Interviewer: The target is a regulatory protein from Streptococcus suis: MNHLIVREHNSLFKIMFQDIFYISTDQENPRILNIITSDHVYRKYGSLKDIEIEAFLTFTRCHRKFLVNLEKVLSIDKQNRKLIFKNKNIRSIECSRRNFKKVEQIWDSI

The starting antibody Fv is: VH: EVQLVESGGGLVQPGGSLRLSCAASGFTYSDDDFHWVRQAPGKGLEWVASIFTDLGDSYYADSVKGRFTISADTSKNTAYLQMNSLRAEDTAVYYCARLGDVIYFAYWGQGTLVTVSS VL: DIQMTQSPSSLSASVGDRVTITCRASQSVGDLLAWYQQKPGKAPKLLIYSASSLQSGVPSRFSGSRSGTDFTLTISSLQPEDFATYYCQQNDKYPLTFGQGTKVEIK

Computed backbone of the complex, before any changes:
Amino acid sequence: MNHLIVREHNSLFKIMFQDIFYISTDQENPRILNIITSDHVYRKYGSLKDIEIEAFLTFTRCHRKFLVNLEKVLSIDKQNRKLIFKNKNIRSIECSRRNFKKVEQIWDSI
Amino acid sequence: EVQLVESGGGLVQPGGSLRLSCAASGFTYSDDDFHWVRQAPGKGLEWVASIFTDLGDSYYADSVKGRFTISADTSKNTAYLQMNSLRAEDTAVYYCARLGDVIYFAYWGQGTLVTVSS
Amino acid sequence: DIQMTQSPSSLSASVGDRVTITCRASQSVGDLLAWYQQKPGKAPKLLIYSASSLQSGVPSRFSGSRSGTDFTLTISSLQPEDFATYYCQQNDKYPLTFGQGTKVEIK
Repeated sequence: MNHLIVREHNSLFKIMFQDIFYISTDQENPRILNIITSDHVYRKYGSLKDIEIEAFLTFTRCHRKFLVNLEKVLSIDKQNRKLIFKNKNIRSIECSRRNFKKVEQIWDSI
Repeated sequence: EVQLVESGGGLVQPGGSLRLSCAASGFTYSDDDFHWVRQAPGKGLEWVASIFTDLGDSYYADSVKGRFTISADTSKNTAYLQMNSLRAEDTAVYYCARLGDVIYFAYWGQGTLVTVSS
Repeated sequence: DIQMTQSPSSLSASVGDRVTITCRASQSVGDLLAWYQQKPGKAPKLLIYSASSLQSGVPSRFSGSRSGTDFTLTISSLQPEDFATYYCQQNDKYPLTFGQGTKVEIK
């Protein structure tokens, strides 16, 4: 599988994994996922655990609330444990202390 | 076969405490969520609390916030609702529920009755 | 908080009747609305999810629809086993909220 299907109103969208910067849980409902791309934030209900299992080649768990595409990360701020994306319009995200060493190791090797 | 079984209901005086349990069995994935929904006699459904163990998050209705605590023991596939400072308006059947594949309450237990009365 | 207003509170109907129950959200919830059926002494049962999708094992006489913040549950031909109380529930934002219920009684 190389994509997600998202419904917004009366439309279906095919969102390729390679176009996704990160996926986060929604602030008001933890089973609604925000899917961040360069030009739109899609909403899809589901869990990060399920996407992490199905798309493990593309996404890495960097925080209990984030899955990140490390191919999209330009730099890592080690002081603040933030992942800074190649696209400046995409907000940096925090990596948890527990996940940070793993994330650095993967990012360095890809 | 998926099953949710509540226990721990009973009669308790106002200001008292009670702990409900919800034992889950037959699920093919880890216990990632548990929910409590209550129904006062002759009344409608009211969501009470939710726990998402995969995220470490808990959510509470305003009516119970600060008095009730939801928790889970994933090794036992069991959730708990600790109810403190009980009031007469907490009298209800308490249902345990879990989300299904469609992320709505697809699974419900039989309910356990909590009566708060002098 | 999102309030769900259900109408009517109760109705009487005969076997074979078309029954319509409505639910209005106080703000947009998109399609994130469920319908539950509850019979006396029993736990609720999920009928419809995502406003219009039938849960597995639910008869095709049940259907759901949305127009803006207004949601409709329809039973096309009421059967004896359909006499129950029906609840809508929004699943867009915590706190999750239910409508007050609609009791469908035999005429």

Designer: All structures and outcomes here come from computational prediction, not from measurement.

Interviewer: With residues numbered sequentially along each chain, what does heavy F52D do?

Designer: It makes a far poorer predicted binder. Heavy Phe52, in CDR-H2, rests against target Pro30 and Arg31, and with aspartate there the antibody has no reliable placement. An acid might seem a good partner for arginine, but the ring's broad surface is probably what this spot needs.

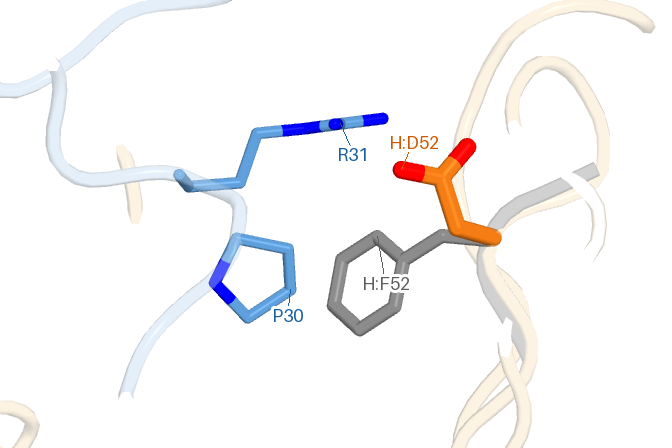
Heavy F52D overlaid on the earlier pose, with the old side chain gray, the new one orange, and target Pro30 and Arg31 blue. Only one of the repeated predictions is pictured each time, with dashes for its possible hydrogen bonds; the text goes by what most predictions agree on, which may be fewer bonds.

Interviewer: What about heavy D54Y + light D92F?

Designer: Predicted binding is sharply reduced. Heavy Asp54 forms a salt bridge with target Arg31, while light Asp92, in CDR-L3, pairs with target Arg43 and has a backbone hydrogen bond to target Asn29. The aromatic replacements remove both charges, and no dependable complex emerges. Their separate effects can't be read from this mutant.

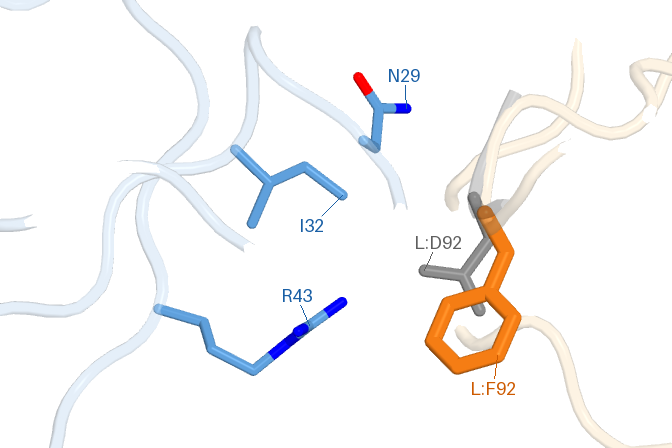
Light D92F overlaid on the earlier pose, beside target Asn29, Ile32 and Arg43.

Interviewer: How does heavy D57N fare?

Designer: The modelled interaction gets much weaker. Heavy Asp57, in CDR-H2, makes salt bridges with target Arg64 and Lys65. Asparagine is nearly the same size but neutral, and it leaves the pose uncertain, which suggests that the negative charge matters.

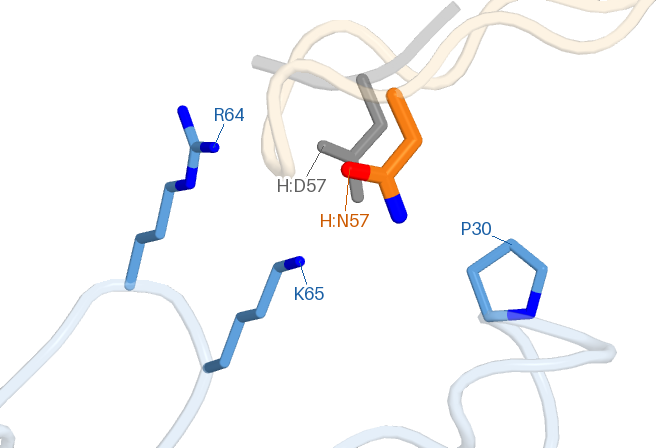
Heavy D57N with target Pro30, Arg64 and Lys65.

Interviewer: And heavy S58T + heavy I103L?

Designer: That is a better predicted binder, and it becomes the current lead. Heavy position 58 has no lasting target contact with either residue. In CDR-H3, Leu103 keeps isoleucine's packing against target Arg31 and Tyr45, reaches target Gly46, and adds a backbone hydrogen bond to Tyr45. Its different branching may let the loop settle closer, though neither change is tested alone.

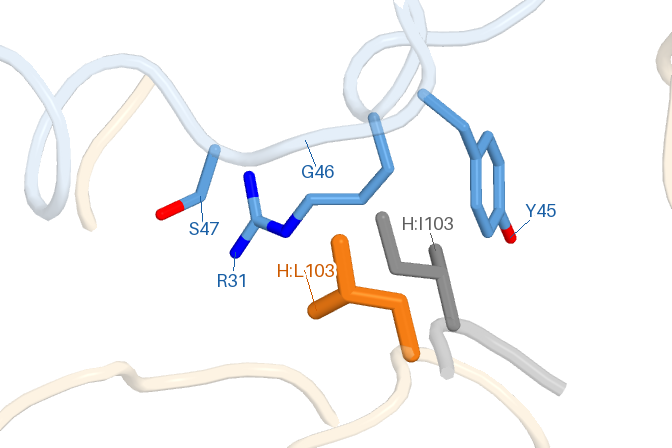
Heavy I103L with target Arg31, Tyr45, Gly46 and Ser47.

Interviewer: What happens with heavy S30E + heavy F52W?

Designer: Predicted binding falls far below the current lead's. Heavy Ser30, in CDR-H1, hydrogen bonds to target Lys49, and heavy Phe52 covers target Pro30 and Arg31. The mutant can't be placed with confidence. Tryptophan may be too bulky, but the glutamate could also contribute.

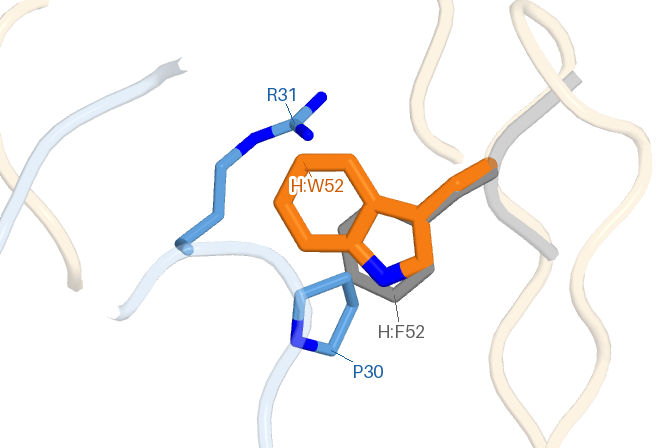
Heavy F52W overlaid on the earlier pose, beside target Pro30 and Arg31.

Interviewer: What does light D92G do?

Designer: It greatly weakens the modelled interaction. Glycine removes the acid that pairs with target Arg43, and may loosen the backbone that bonds to target Asn29. No trustworthy pose remains to distinguish those explanations.

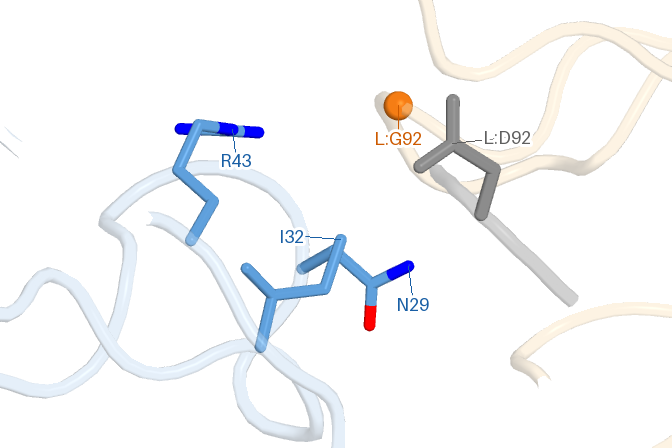
Light D92G with target Asn29, Ile32 and Arg43.

Interviewer: How about heavy L55W + light K93N?

Designer: This mutant is a much poorer predicted binder. Heavy Leu55, in CDR-H2, sits against target Thr25 and Pro30, and light Lys93, in CDR-L3, touches target Glu28 and forms a salt bridge with it. The new contacts are unresolved, so crowding by tryptophan and loss of the charge pair are both plausible causes.

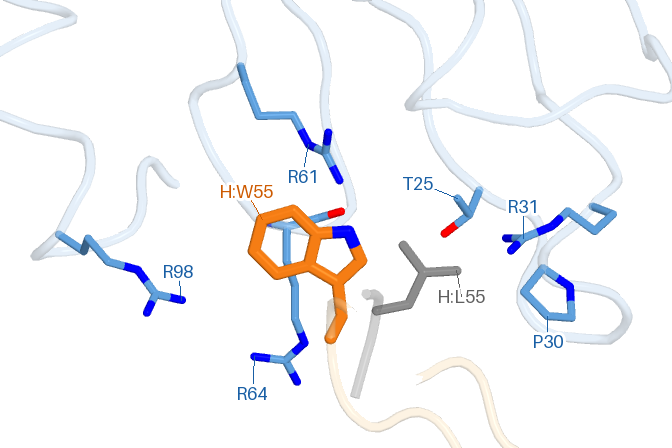
Heavy L55W overlaid on the earlier pose, with target residues including Thr25, Pro30 and Arg64.

Interviewer: And heavy F52L?

Designer: Predicted binding is greatly reduced, and the antibody finds no convincing position. Leucine is still hydrophobic, so that property alone seems insufficient. Target Pro30 and Arg31 probably favor a flat aromatic face, against which both proline rings and arginine side chains commonly stack.

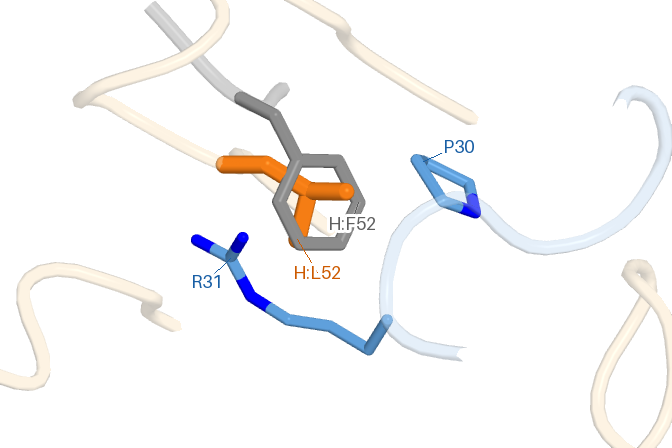
Heavy F52L with target Pro30 and Arg31.

Interviewer: What comes of heavy L55H + heavy Y59N?

Designer: The modelled interaction becomes far weaker. Heavy Leu55 and Tyr59 both lean on target Pro30 from CDR-H2, with the leucine also meeting target Thr25. The replacements give no settled pose. More polar side chains may cover the proline poorly, though I can't apportion the loss between them.

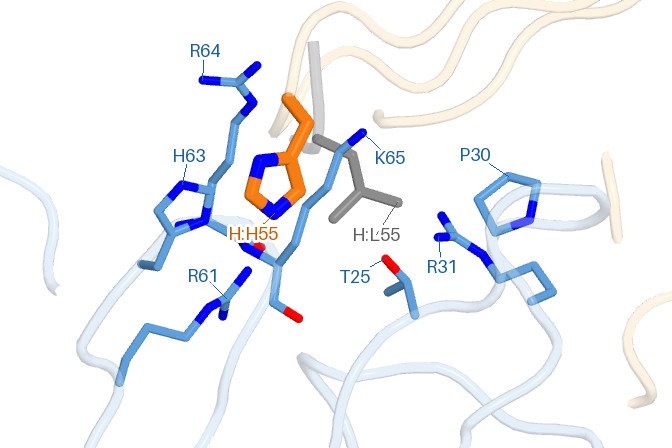
Heavy L55H overlaid on the earlier pose, with target residues including Thr25, Pro30 and Lys65.

Interviewer: What about heavy S30G + heavy F52R?

Designer: It is a far poorer predicted binder, with no reliable placement. Glycine removes the serine that bonds to target Lys49, and arginine replaces the phenyl ring with a positive charge near target Arg31. Repulsion is possible, but losing phenylalanine is what this shares with the earlier mutants at heavy position 52.

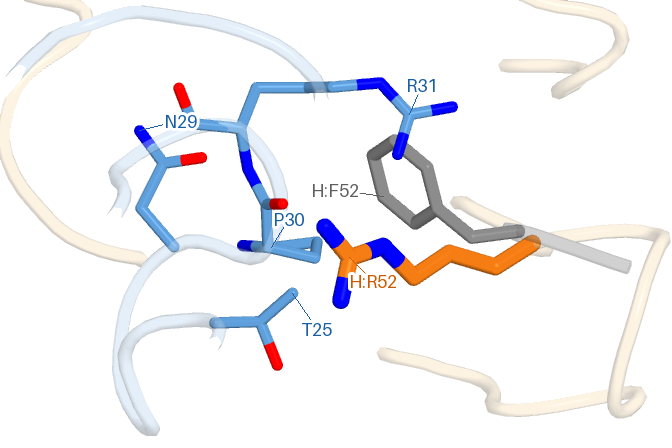
Heavy F52R overlaid on the earlier pose, beside target Thr25, Asn29, Pro30 and Arg31.

Interviewer: How does heavy V102T + light L32M compare?

Designer: Predicted binding is reduced. Heavy residue 102, in CDR-H3, only grazes target Tyr45 either way, and light Met32, in CDR-L1, meets target Ile32 and Tyr45 as leucine does. Hydrogen bonds to Tyr45 appear from heavy Tyr104 and light Asn91, while the one from heavy Leu103 disappears, as does light Lys93's salt bridge to target Glu28. That mixed exchange doesn't clearly explain the drop.

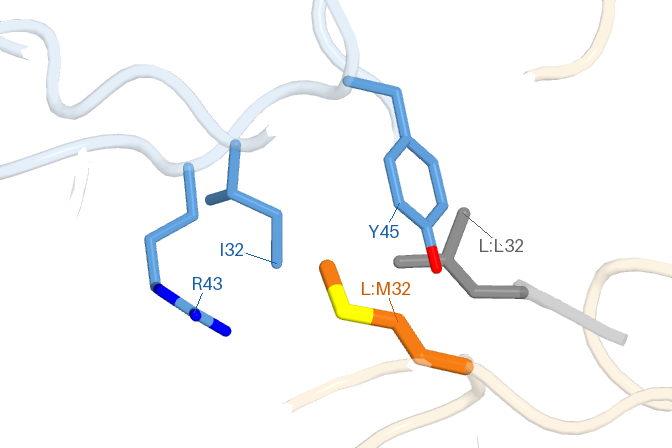
Light L32M with target Ile32, Arg43 and Tyr45.

Interviewer: And heavy D33E + heavy Y59F?

Designer: The modelled interaction gets stronger, so both changes join the current lead. Heavy residue 33, in CDR-H1, just brushes target Arg31 before and after. Heavy Phe59 keeps the contact with target Pro30, suggesting that tyrosine's hydroxyl is dispensable. Heavy Asp57 now also rests on that proline, while heavy Asp54 loses its salt bridge to target Arg31. Snugger packing around the proline might help, but neither change can take the credit alone.

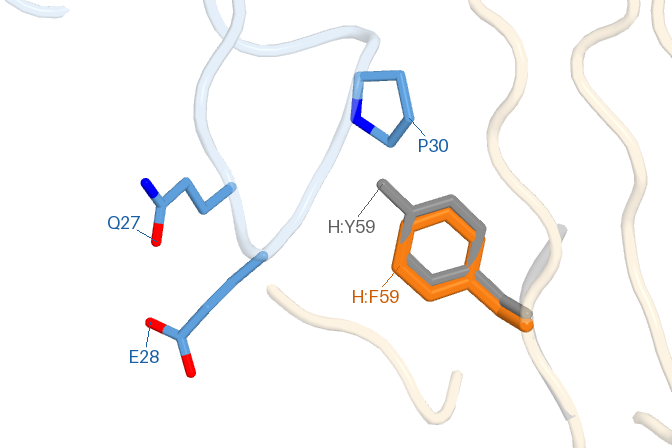
Heavy Y59F with target Gln27, Glu28 and Pro30.

Interviewer: What does heavy F52D + heavy F59Y give?

Designer: A much poorer predicted binder. Both phenylalanines contact target Pro30 in the current lead, and the mutant's pose is uncertain. Tyrosine at heavy position 59 is tolerated in earlier designs, whereas F52D alone causes a large loss, so the aspartate is the likelier cause.

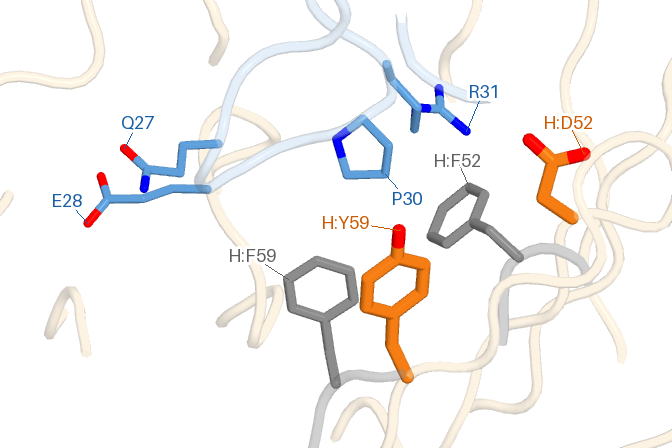
Heavy F52D + heavy F59Y with target Gln27, Glu28, Pro30 and Arg31.

Interviewer: How about light L32K + light D92Q?

Designer: The modelled interaction gets weaker. Light Lys32 still lies against target Tyr45 but loses target Ile32. Light Gln92 only skims the surface, without the salt bridge to target Arg43 or the backbone bond to target Asn29. Gains elsewhere, including heavy Asp54 pairing with target Arg31 again, apparently don't compensate. This fits a preference for aspartate at light position 92, though the lysine may share responsibility.

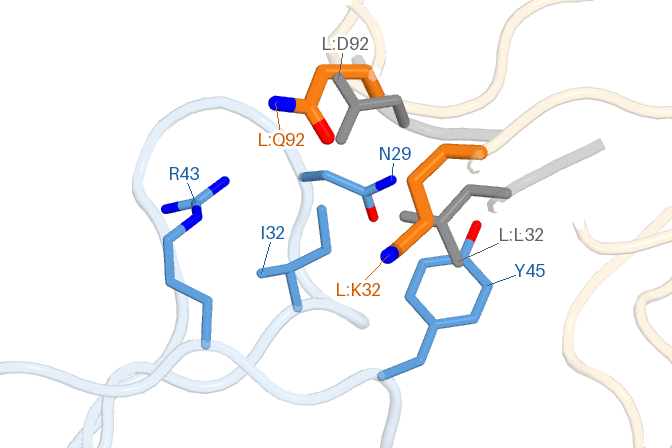
Light L32K + light D92Q with target Asn29, Ile32, Arg43 and Tyr45.

Interviewer: What does heavy F52L do in the current lead?

Designer: Predicted binding is again greatly reduced. Without the ring against target Pro30 and Arg31, there is no dependable pose. The changes adopted at heavy positions 33 and 59 evidently don't make leucine an adequate substitute.

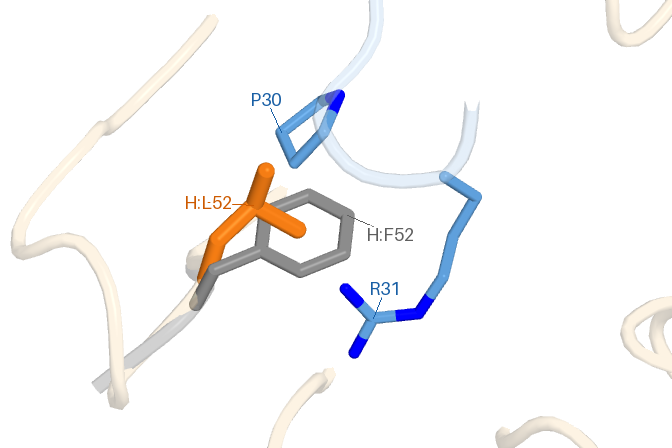
Heavy F52L overlaid on the earlier pose, beside target Pro30 and Arg31.

Interviewer: And heavy L99V?

Designer: Predicted binding is essentially unchanged, and the current lead keeps leucine. Heavy Leu99, in CDR-H3, touches target Arg31, while the shorter valine makes no consistent contact. Heavy Glu33 and Asp54 both gain salt bridges to that arginine, which may offset the lost packing.

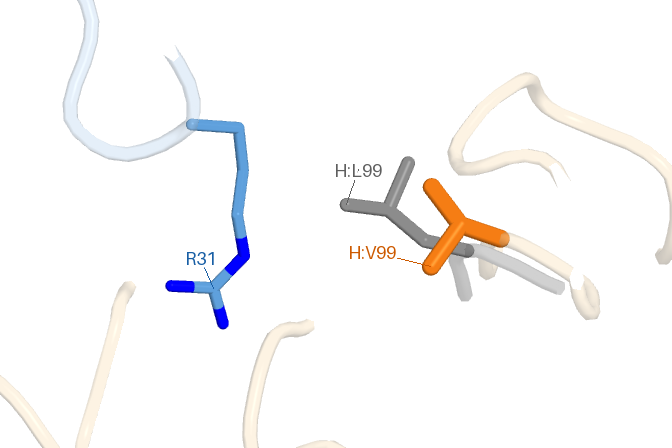
Heavy L99V with target Arg31.

Interviewer: What happens with light L32I?

Designer: Predicted binding is improved, and this mutant becomes the current lead. The isoleucine stays against target Tyr45 but gives up leucine's contact with target Ile32. Light Asn91 gains packing against Tyr45, and heavy Phe59 against target Glu28. However, light Lys93 loses its hold on Glu28 and sits near the similarly charged target Arg43, and heavy Ser30 loses a backbone hydrogen bond to target Lys49. The new branching may help neighboring residues fit, but these contacts don't fully explain the gain.

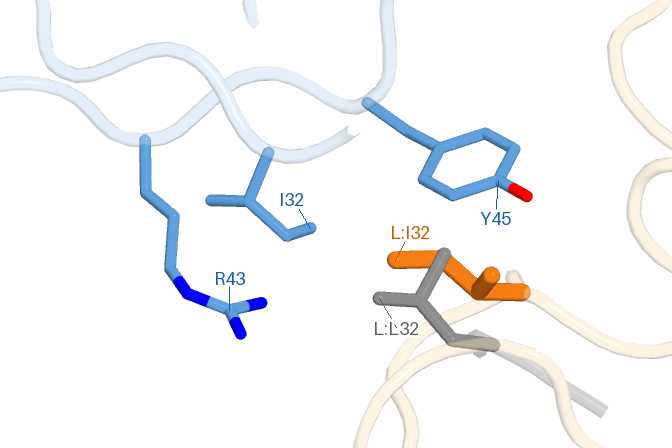
Light L32I with target Ile32, Arg43 and Tyr45.

Interviewer: How does heavy Y104T fare?

Designer: It is a far poorer predicted binder. Heavy Tyr104, in CDR-H3, lies against target Tyr45, whereas threonine makes no lasting target contact. Heavy Leu103's backbone bond to Tyr45 also goes, along with heavy Phe59's contact with target Glu28 and light Asp31's salt bridge to target Arg7. Other contacts form with target Arg31 and Glu28, but seemingly can't replace a ring that may also brace the loop.

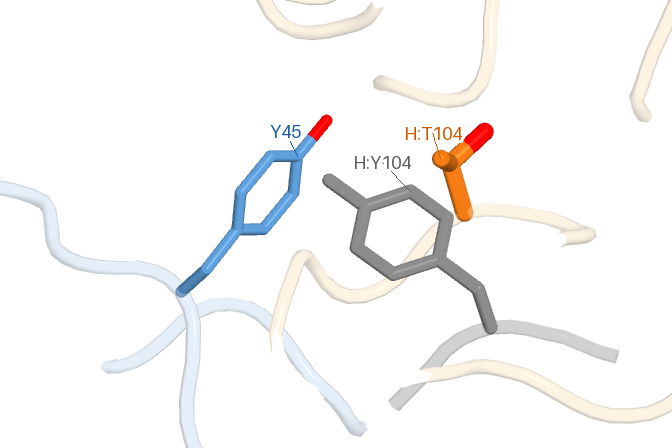
Heavy Y104T with target Tyr45.

Interviewer: Which design comes out best overall?

Designer: The one carrying heavy D33E + heavy S58T + heavy Y59F + heavy I103L + light L32I. It is a far better predicted binder than the starting antibody, with a confidently modelled interface.

Its sequence is: VH: EVQLVESGGGLVQPGGSLRLSCAASGFTYSDDEFHWVRQAPGKGLEWVASIFTDLGDTFYADSVKGRFTISADTSKNTAYLQMNSLRAEDTAVYYCARLGDVLYFAYWGQGTLVTVSS VL: DIQMTQSPSSLSASVGDRVTITCRASQSVGDILAWYQQKPGKAPKLLIYSASSLQSGVPSRFSGSRSGTDFTLTISSLQPEDFATYYCQQNDKYPLTFGQGTKVEIK

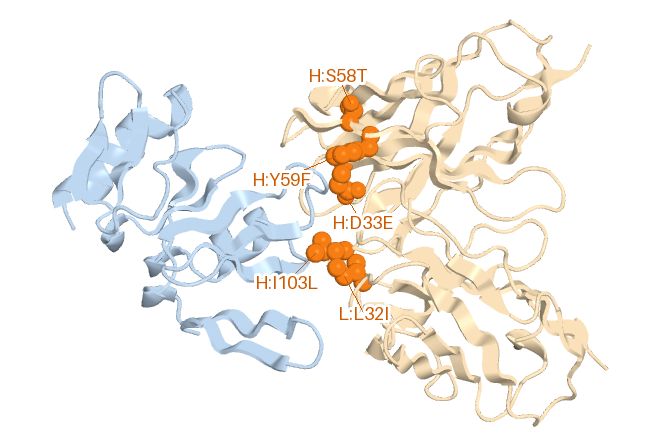
The whole final complex, with the target pale blue, the binder pale orange, and side chains that differ from the start as orange spheres.

Interviewer: What does this target want from a binder?

Designer: The predictions favor well-fitted packing on two patches, with acids alongside. Around target Pro30 and Arg31, they favor phenylalanine at heavy position 52, supported by heavy Leu55 and Phe59. Around target Tyr45, they favor the aromatic heavy Tyr104 and isoleucine at light position 32. Heavy Leu103 spans target Arg31 and Tyr45, though its benefit is seen only together with heavy Thr58.

The favored acids are heavy Asp57, facing target Lys65, and light Asp92, which pairs with target Arg43 and joins light Asn91 in backbone hydrogen bonding to target Asn29. Not every salt bridge seems necessary, since those from heavy Asp54 and light Lys93 are absent in the best design. Heavy position 99 accepts either leucine or valine.

The predictions argue against replacing heavy Phe52, even with hydrophobic leucine, against removing the charge of heavy Asp57 or light Asp92, and against shrinking heavy Tyr104. Bulkier or more polar residues at heavy position 55 also look unfavorable, although that evidence comes only from paired changes.